The starting design is a 75-residue helical minibinder that lies against a mostly helical face of its target, a HEAT repeat protein from Promicromonospora (possibly just one domain of it).

Target sequence: MSETWGLIDRHETVERIQGGDPIVATRSLLTLTHAETDVSWLEEFLVRLAVEHRCRNVRELAVTCIGHSARINGRVSNDAVYRSLRRFLVDDRLTARALNALSDIDAFTGRHWTSAEWILLQLSAMRVRLKHGDLWFWRS

Starting design: LKEKLRRLREALEKEKDSAEGMILAIARFLLSLSDEEEEEAVKSEAFKKFKESPGKAVEAIRELKEEVKEEEAAA

Here is the predicted structure of the unmutated complex.
């Protein structure tokens, strides 16, 4: 028996992700993402985790894992994933992870960046520049 | 779509002196759109300018604000 991704108990792995040890949670989340065969269930779990988990590192990794799932499976099963990624794209703490996930989807599936997603990315970039004072003439 | 554009214009008027407020109002508007509504909304010249570069973002927001006023006047 190797450390391959296909030899896990979903219930036990989810318990480890939800437990109090962030290192165990992040490792278990990667294992779950590579091993889980019910893509729709996995996507819903990842979206919930990105919103609800108490540890910032686990929330960020959950968004990254949406991209991993798309790369592994060649598709996104739930359209609701895109609405969630759009919200994450304009969330200061998740923008980079959402950009990477949408880029994985664009590269490895038949679904590409929409105009709204590009605009949301530009708005997020403007917000960052505004916080650094780069857009002060904007105020006029 | 018309109702969502009206809400956007109201939010932009409230936030007229806050660049971050206007950015967030536009983001909320885009997040509220269905796929069909999105395809219609992004045909506007203002939204096309967002795609070209961040340097055109200021101009694009001003043009979007003007388009919202025109849509409300036409209703």
């Amino acid at each position: 028996m190797s450390e391959t991704w296909g030899l896990i108990d979903r219930h036990e792995t989810v318990e480890r992700i939800q437990g109090g040890d962030p290192i165990v949670a992040t490792r278990s989340l990667l294992t779950l993402t590579h091993a889980e065969t019910d893509v729709s269930w996995l996507e819903e779990f990842l979206v919930r985790l990105a919103v609800e988990h108490r540890c910032r590192n686990v929330r960020e990794l959950a968004v990254t894992c949406i991209g991993h799932s798309a790369r592994i499976n060649g598709r996104v099963s739930n359209d609701a994933v895109y609405r969630s990624l759009r919200r994450f794209l304009v969330d200061d703490r998740l923008t980079a992870r959402a950009l990477n996930a949408l880029s994985d989807i664009d590269a490895f599936t038949g679904r590409h960046w929409t105009s709204a997603e590009w605009i949301l990315l530009q708005l997020s970039a403007m917000r960052v520049r505004l916080k650094h004072g780069d857009l002060w003439f904007w105020r006029s | 779509l018309k109702e969502k554009l009206r809400r956007l214009r109201e939010a932009l008027e409230k936030e007229k002196d806050s660049a971050e407020g206007m950015i967030l109002a536009i983001a909320r508007f885009l997040l509220s759109l269905s796929d069909e509504e999105e395809e219609e909304a992004v045909k506007s010249e203002a939204f096309k300018k967002f795609k070209e570069s961040p340097g055109k973002a200021v101009e694009a927001i001003r043009e979007l604000k003007e388009e919202v006023k025109e849509e409300e006047a036409a209703a």

The binder's second helix runs along the target's Ile119, Leu120, Leu123, Met126 and Arg127. Its third and fourth helices reach Arg86, Ser115 and Ala116, and its fifth meets Trp138 in a target loop. Residues numbered above 75 always belong to the target.

All structures here, and every gain, loss or tie, are computational estimates rather than measurements. Each round tests one mutation against the reference, meaning the best design so far.

The first round puts isoleucine in place of Ala46, a fourth-helix residue with no consistent target contact. The mutation is computed to be favorable and joins the reference. Ile46 makes no lasting contact either, although the binder's Ile61 now meets the target's Met126. The larger side chain may improve packing within the binder.

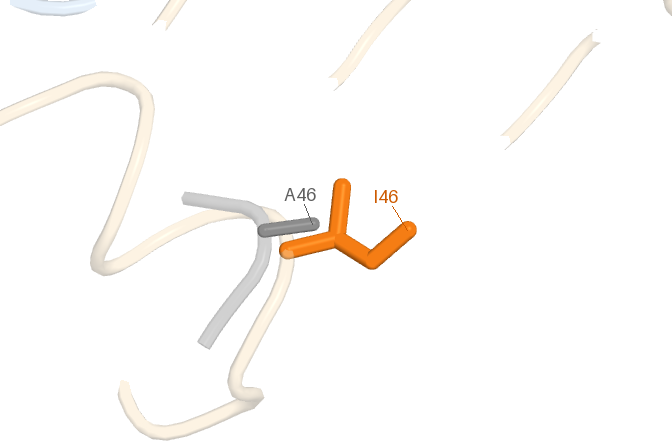
Isoleucine in place of Ala46, with no target residue near enough to draw; close-ups show the old side chain in gray, the new one in orange and any target residues in blue. Each close-up shows one of several predicted models, with close polar atoms joined by dashes; a bond that most other predictions lack is treated as absent in the text.

Next comes isoleucine in place of Ala41, in the third helix and also without a consistent contact. This variant outperforms the reference in silico and replaces it, carrying both isoleucines forward. Ile41 stays off the target, but Glu20 gains a salt bridge to Lys131, Ala27 meets Val90 and Val42 meets Ala116. Meanwhile, Glu38 loses a hydrogen bond to the Ala116 backbone, and Ile61 leaves Met126. The benefit is presumably indirect, perhaps a small shift in how the helices sit.

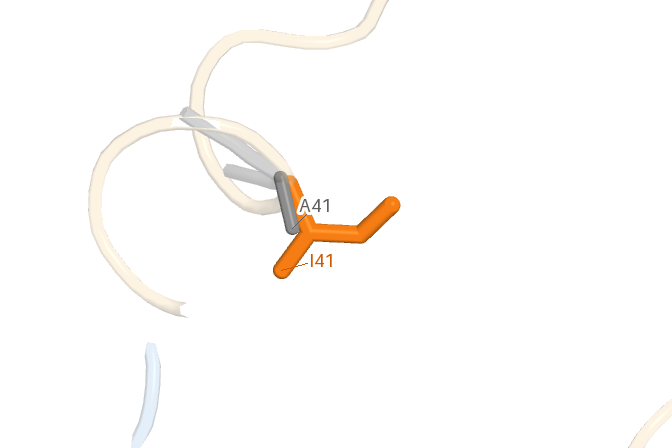
Isoleucine in place of Ala41, with no target residue close enough to be shown.

Alanine in place of Ile23 shortens a second-helix side chain that touches the target's Leu123, Met126 and Arg127. The mutation is computed to be strongly unfavorable. Ala23 keeps only Arg127, while Glu20 loses its Lys131 bridge and ends up near the like-charged Asp92. A methyl group probably leaves this hydrophobic spot underfilled.

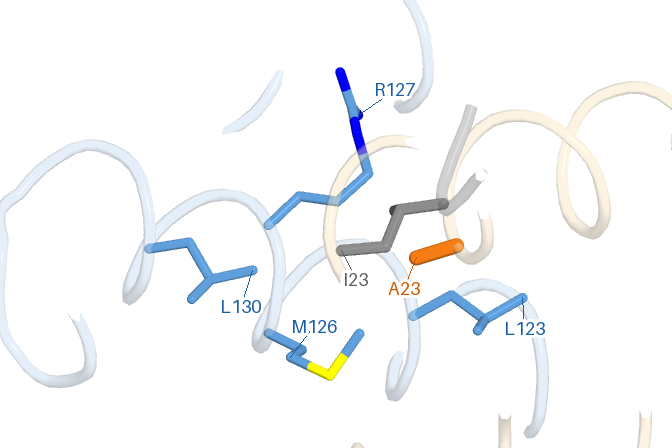
Alanine in place of Ile23, beside the target's Leu123, Met126, Arg127 and Leu130.

In the third helix, Val42 rests against the target's Ser115 and Ala116. With asparagine in place of Val42, the design underperforms badly in silico. No reliable binding arrangement emerges, so there are no new contacts to read. An amide may be costly to tuck away where a small nonpolar group sat.

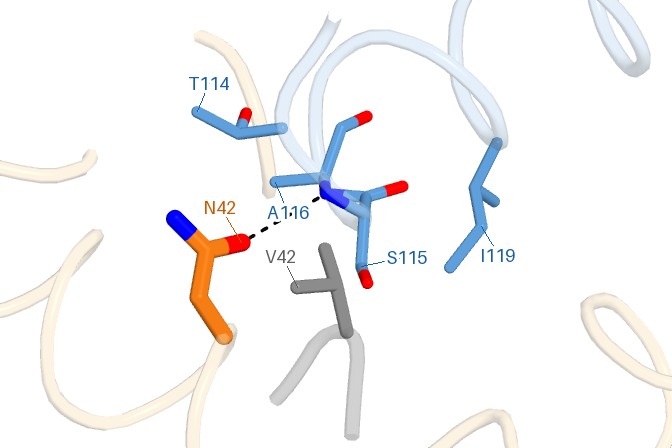
Asparagine in place of Val42, near the target's Thr114, Ser115, Ala116 and Ile119.

Methionine in place of Glu20 removes a second-helix charge that pairs with the target's Arg127 and Lys131. The computed effect is very unfavorable. Met20 touches Arg127 and Leu130 but cannot form salt bridges, and Leu24 loses Arg127. Nonpolar contact seems a poor substitute for an acid beside two basic residues.

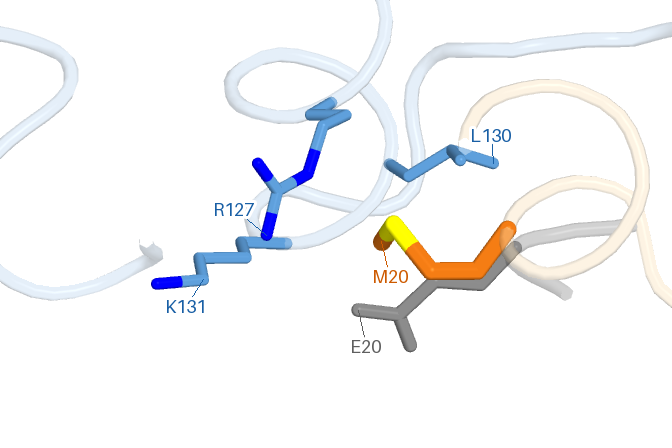
Methionine in place of Glu20, with the target's Arg127, Leu130 and Lys131.

The fourth helix's Phe50 lies against the target's Ile119 and Leu123 and has a backbone hydrogen bond with Gln122. Leucine in place of Phe50 underperforms by a wide margin in silico. Only the Ile119 contact survives at this position, and Pro54 loses Phe137. Leucine is hydrophobic too, but apparently lacks the ring's reach.

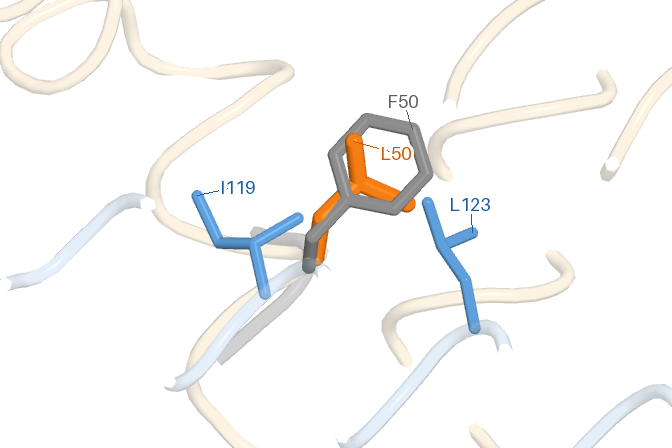
Leucine in place of Phe50, next to the target's Ile119 and Leu123.

Tyrosine in place of Phe50 keeps the ring that spans Ile119 and Leu123 and adds a hydroxyl. It is computed to be highly unfavorable, and the binder cannot be placed with confidence. The hydroxyl may lack room or a hydrogen-bonding partner, which suggests that an aromatic ring alone is not enough.

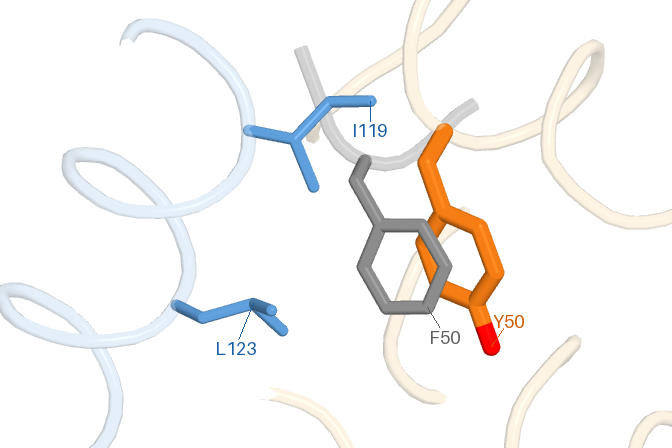
Tyrosine in place of Phe50, alongside the target's Ile119 and Leu123.

Phenylalanine in place of Leu30 enlarges a second-helix residue that contacts the target's Ile119 and Leu120. In silico, it greatly underperforms the reference. Phe30 keeps both partners and adds Ala116, but Val42 loses Ala116, the Lys51 hydrogen bond to Ser115 disappears, and so does the Glu20 bridge to Lys131. The ring likely gains its extra contact by displacing its neighbors.

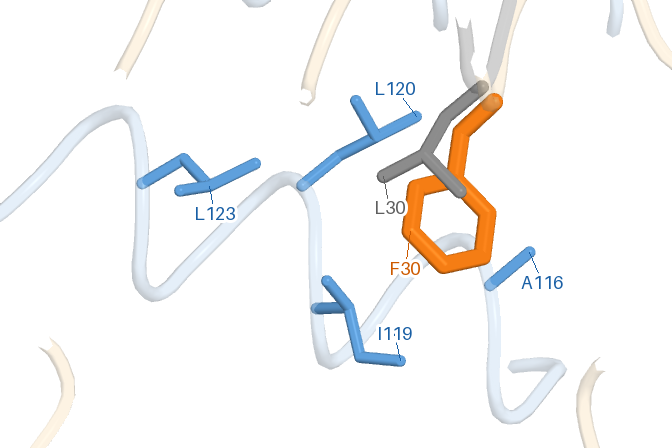
Phenylalanine in place of Leu30, among the target's Ala116, Ile119, Leu120 and Leu123.

Another round returns to the ring over Ile119 and Leu123, with valine in place of Phe50. This is computed to be markedly unfavorable. Like leucine, valine touches only Ile119, and Pro54 again loses Phe137, though Val58 picks up Met126. Taken together, the three substitutions suggest that the site needs both phenylalanine's size and its nonpolar edge.

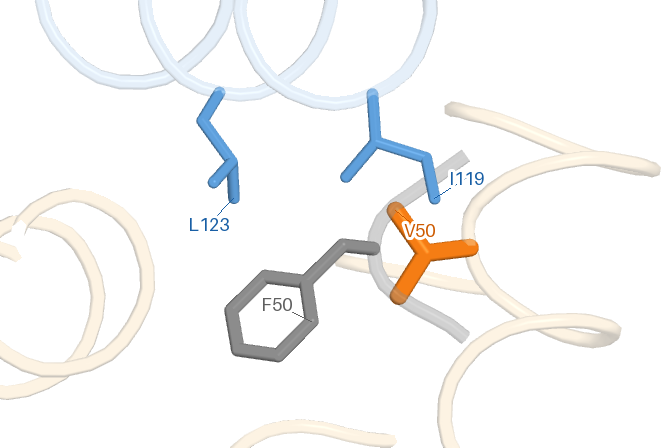
Valine in place of Phe50, with the target's Ile119 and Leu123.

Valine in place of Ile61 trims one carbon from a fifth-helix residue that leans on the target's Trp138. The variant underperforms in silico, though less severely than those at position 50. Val61 loses Trp138 and only grazes Met126, and the contacts of Ala27 with Val90 and Pro54 with Phe137 also go. The extra carbon probably helps the helix reach the target's aromatic loop.

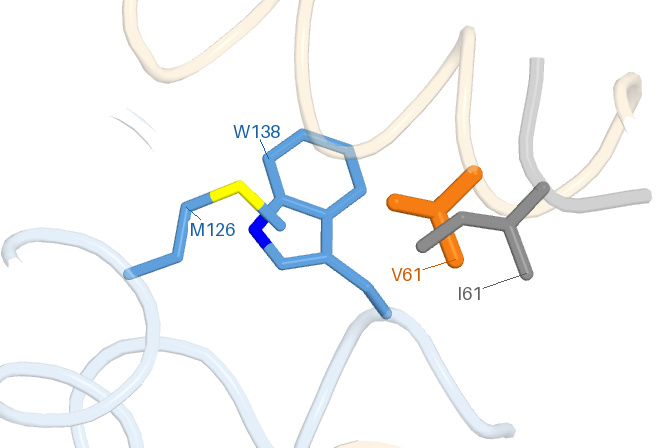
Valine in place of Ile61, near the target's Met126 and Trp138.

Glu38, in the third helix, forms a salt bridge with the target's Arg86 and touches Ala116. Phenylalanine in place of Glu38 is computed to be strongly unfavorable. The ring contacts Ser115, Ala116 and Ile119, and the binder's Asp35 takes over the bridge to Arg86, but Ile26 loses Leu123 and Val42 loses Ala116. The substitute bridge does not appear to make up for losing the glutamate and disturbing the packing.

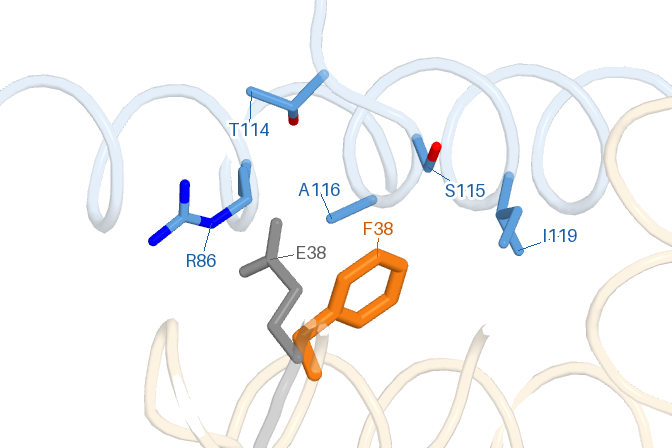
Phenylalanine in place of Glu38, with the target's Arg86, Thr114, Ser115, Ala116 and Ile119.

Tyrosine in place of Lys51 changes a fourth-helix residue that hydrogen-bonds to the target's Ser115 and lies along it and Ile119. The design heavily underperforms in silico, with no trustworthy model of the complex. A rigid ring may be unable to copy lysine's combination of a flexible stem and a polar tip.

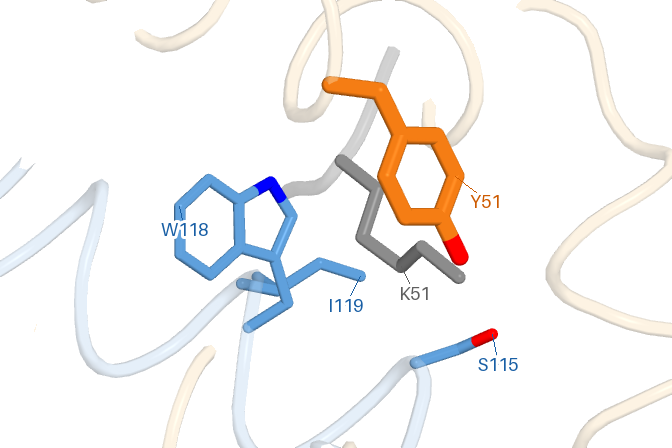
Tyrosine in place of Lys51, beside the target's Ser115, Trp118 and Ile119.

In the fifth helix, Pro54 touches the target's Phe137. Tyrosine in place of Pro54 is computed to be very unfavorable, and the binder's position is left uncertain. Added bulk or the loss of proline's backbone constraint could be responsible, and this mutation cannot separate the two.

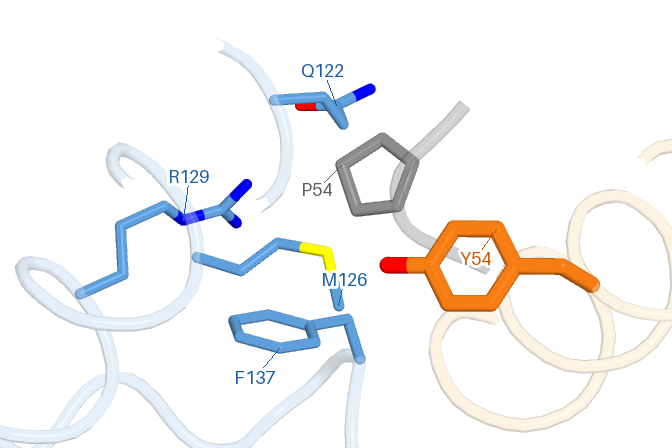
Tyrosine in place of Pro54, overlaid on the reference's pose with the target's Gln122, Met126, Arg129 and Phe137.

Glycine in place of Ala19 removes a second-helix methyl group that contacts the target's Leu130 and Trp138. The computed effect is roughly neutral, and the reference keeps alanine. Gly19 just brushes the same two residues, so the methyl seems to contribute little.

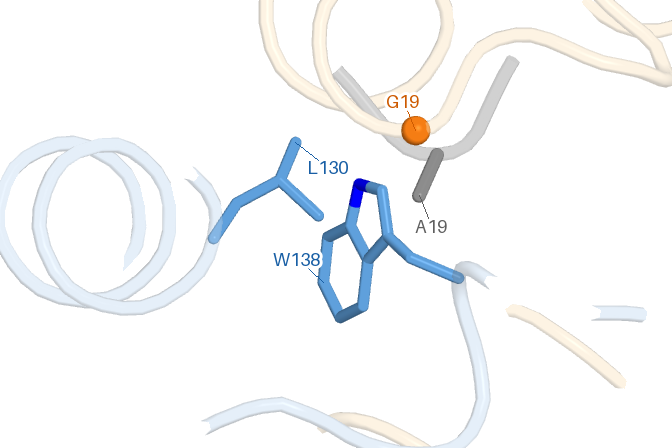
Glycine in place of Ala19, near the target's Leu130 and Trp138.

Methionine in place of Ile23 brings a longer, unbranched chain to the spot against Leu123, Met126 and Arg127. It underperforms sharply in silico. Met23 keeps all three and adds Leu130 and Trp138, but Ala19 loses Leu130 and Met22 loses Trp138. As with alanine, Glu20 gives up Lys131 and approaches Asp92. With both a shorter and a longer residue faring poorly, isoleucine's shape probably matters more than how much it touches.

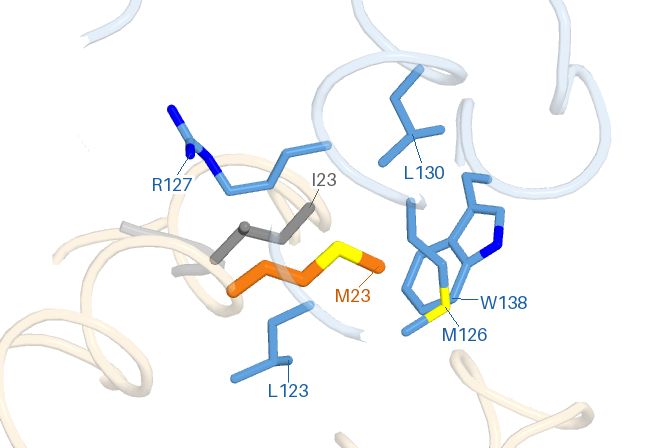
Methionine in place of Ile23, among the target's Leu123, Met126, Arg127, Leu130 and Trp138.

Asparagine in place of Glu38 makes the partner of Arg86 and Ala116 shorter and neutral, though still polar. The mutation is computed to be highly unfavorable. Asn38 retains Ala116 without the salt bridge, Leu31 trades Arg87 for Val90, and Glu20 moves close to Asp92. Both replacements here remove the acid, pointing to its charge and reach as the likely requirement.

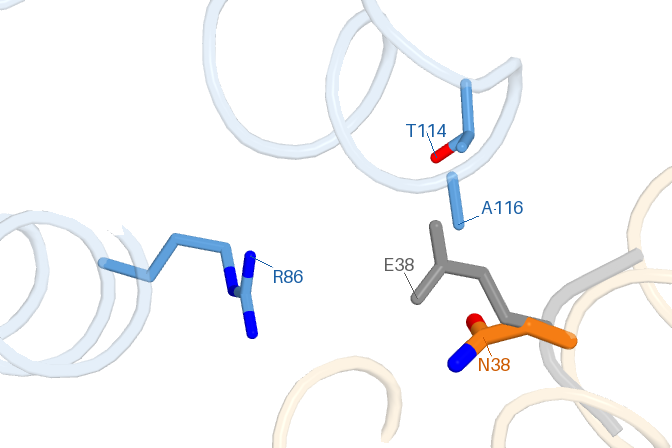
Asparagine in place of Glu38, with the target's Arg86, Thr114 and Ala116.

Phe47, in the fourth helix, makes only glancing contact with the target's Ile119 in the reference. With isoleucine in place of Phe47, the design underperforms by a large margin in silico and has no dependable placement. So light a contact does not explain the drop; the ring may instead support the binder's own fold.

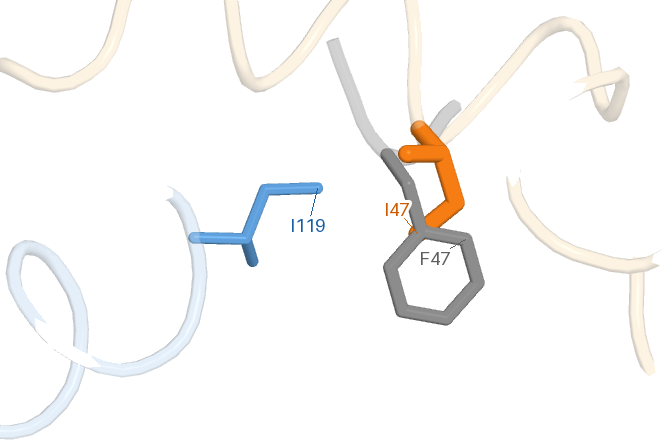
Isoleucine in place of Phe47, next to the target's Ile119.

Aspartate in place of Ile23 puts a negative charge against Leu123, Met126 and Arg127. It is computed to be strongly unfavorable, and no convincing complex is predicted. Despite the nearby arginine, burying a carboxylate is probably too costly, and aspartate also lacks isoleucine's shape.

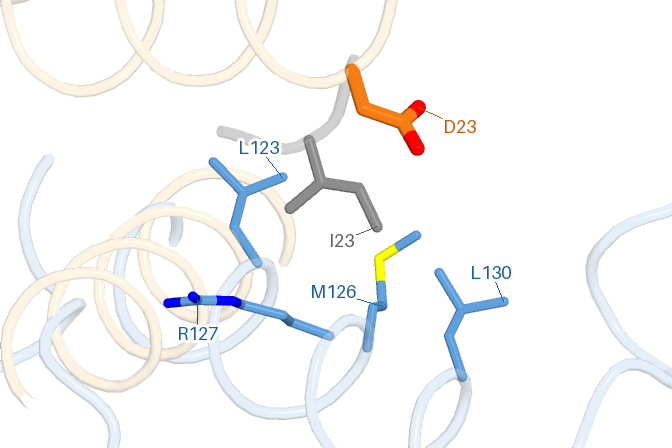
Aspartate in place of Ile23, overlaid on the reference's pose with the target's Leu123, Met126, Arg127 and Leu130.

The best design overall is the second-round reference, with isoleucine in place of both Ala41 and Ala46. It far outperforms the starting design in silico, and its interface is predicted with confidence.

Final design: LKEKLRRLREALEKEKDSAEGMILAIARFLLSLSDEEEEEIVKSEIFKKFKESPGKAVEAIRELKEEVKEEEAAA

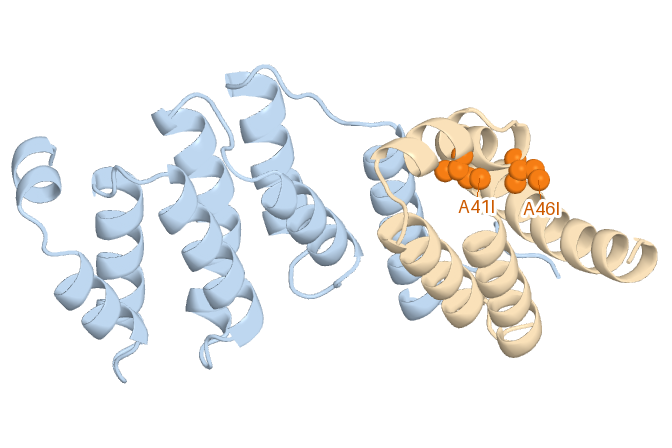
The whole final complex, with the target in pale blue, the binder in pale orange and the side chains at positions 41 and 46 as orange spheres.

For this target, the predictions favor closely fitted nonpolar side chains over the stretch from Ile119 to Met126: isoleucine at binder position 23, leucine at 30 and phenylalanine at 50. They favor glutamates on either side, at 20 for Arg127 and Lys131 and at 38 for Arg86. Val42 and Lys51 suit the area around Ser115, while Pro54 and Ile61 suit the Phe137 and Trp138 loop. Position 19 tolerates glycine as well as alanine. With little or no target contact, Ile41, Ile46 and Phe47 are also preferred, possibly because they support the binder's helices.

The computed results argue against shrinking the hydrophobic anchors, making them polar or removing either acid. They also argue against enlarging a side chain simply to touch more of the target, since the extra contacts at positions 23, 30 and 38 all come with losses elsewhere.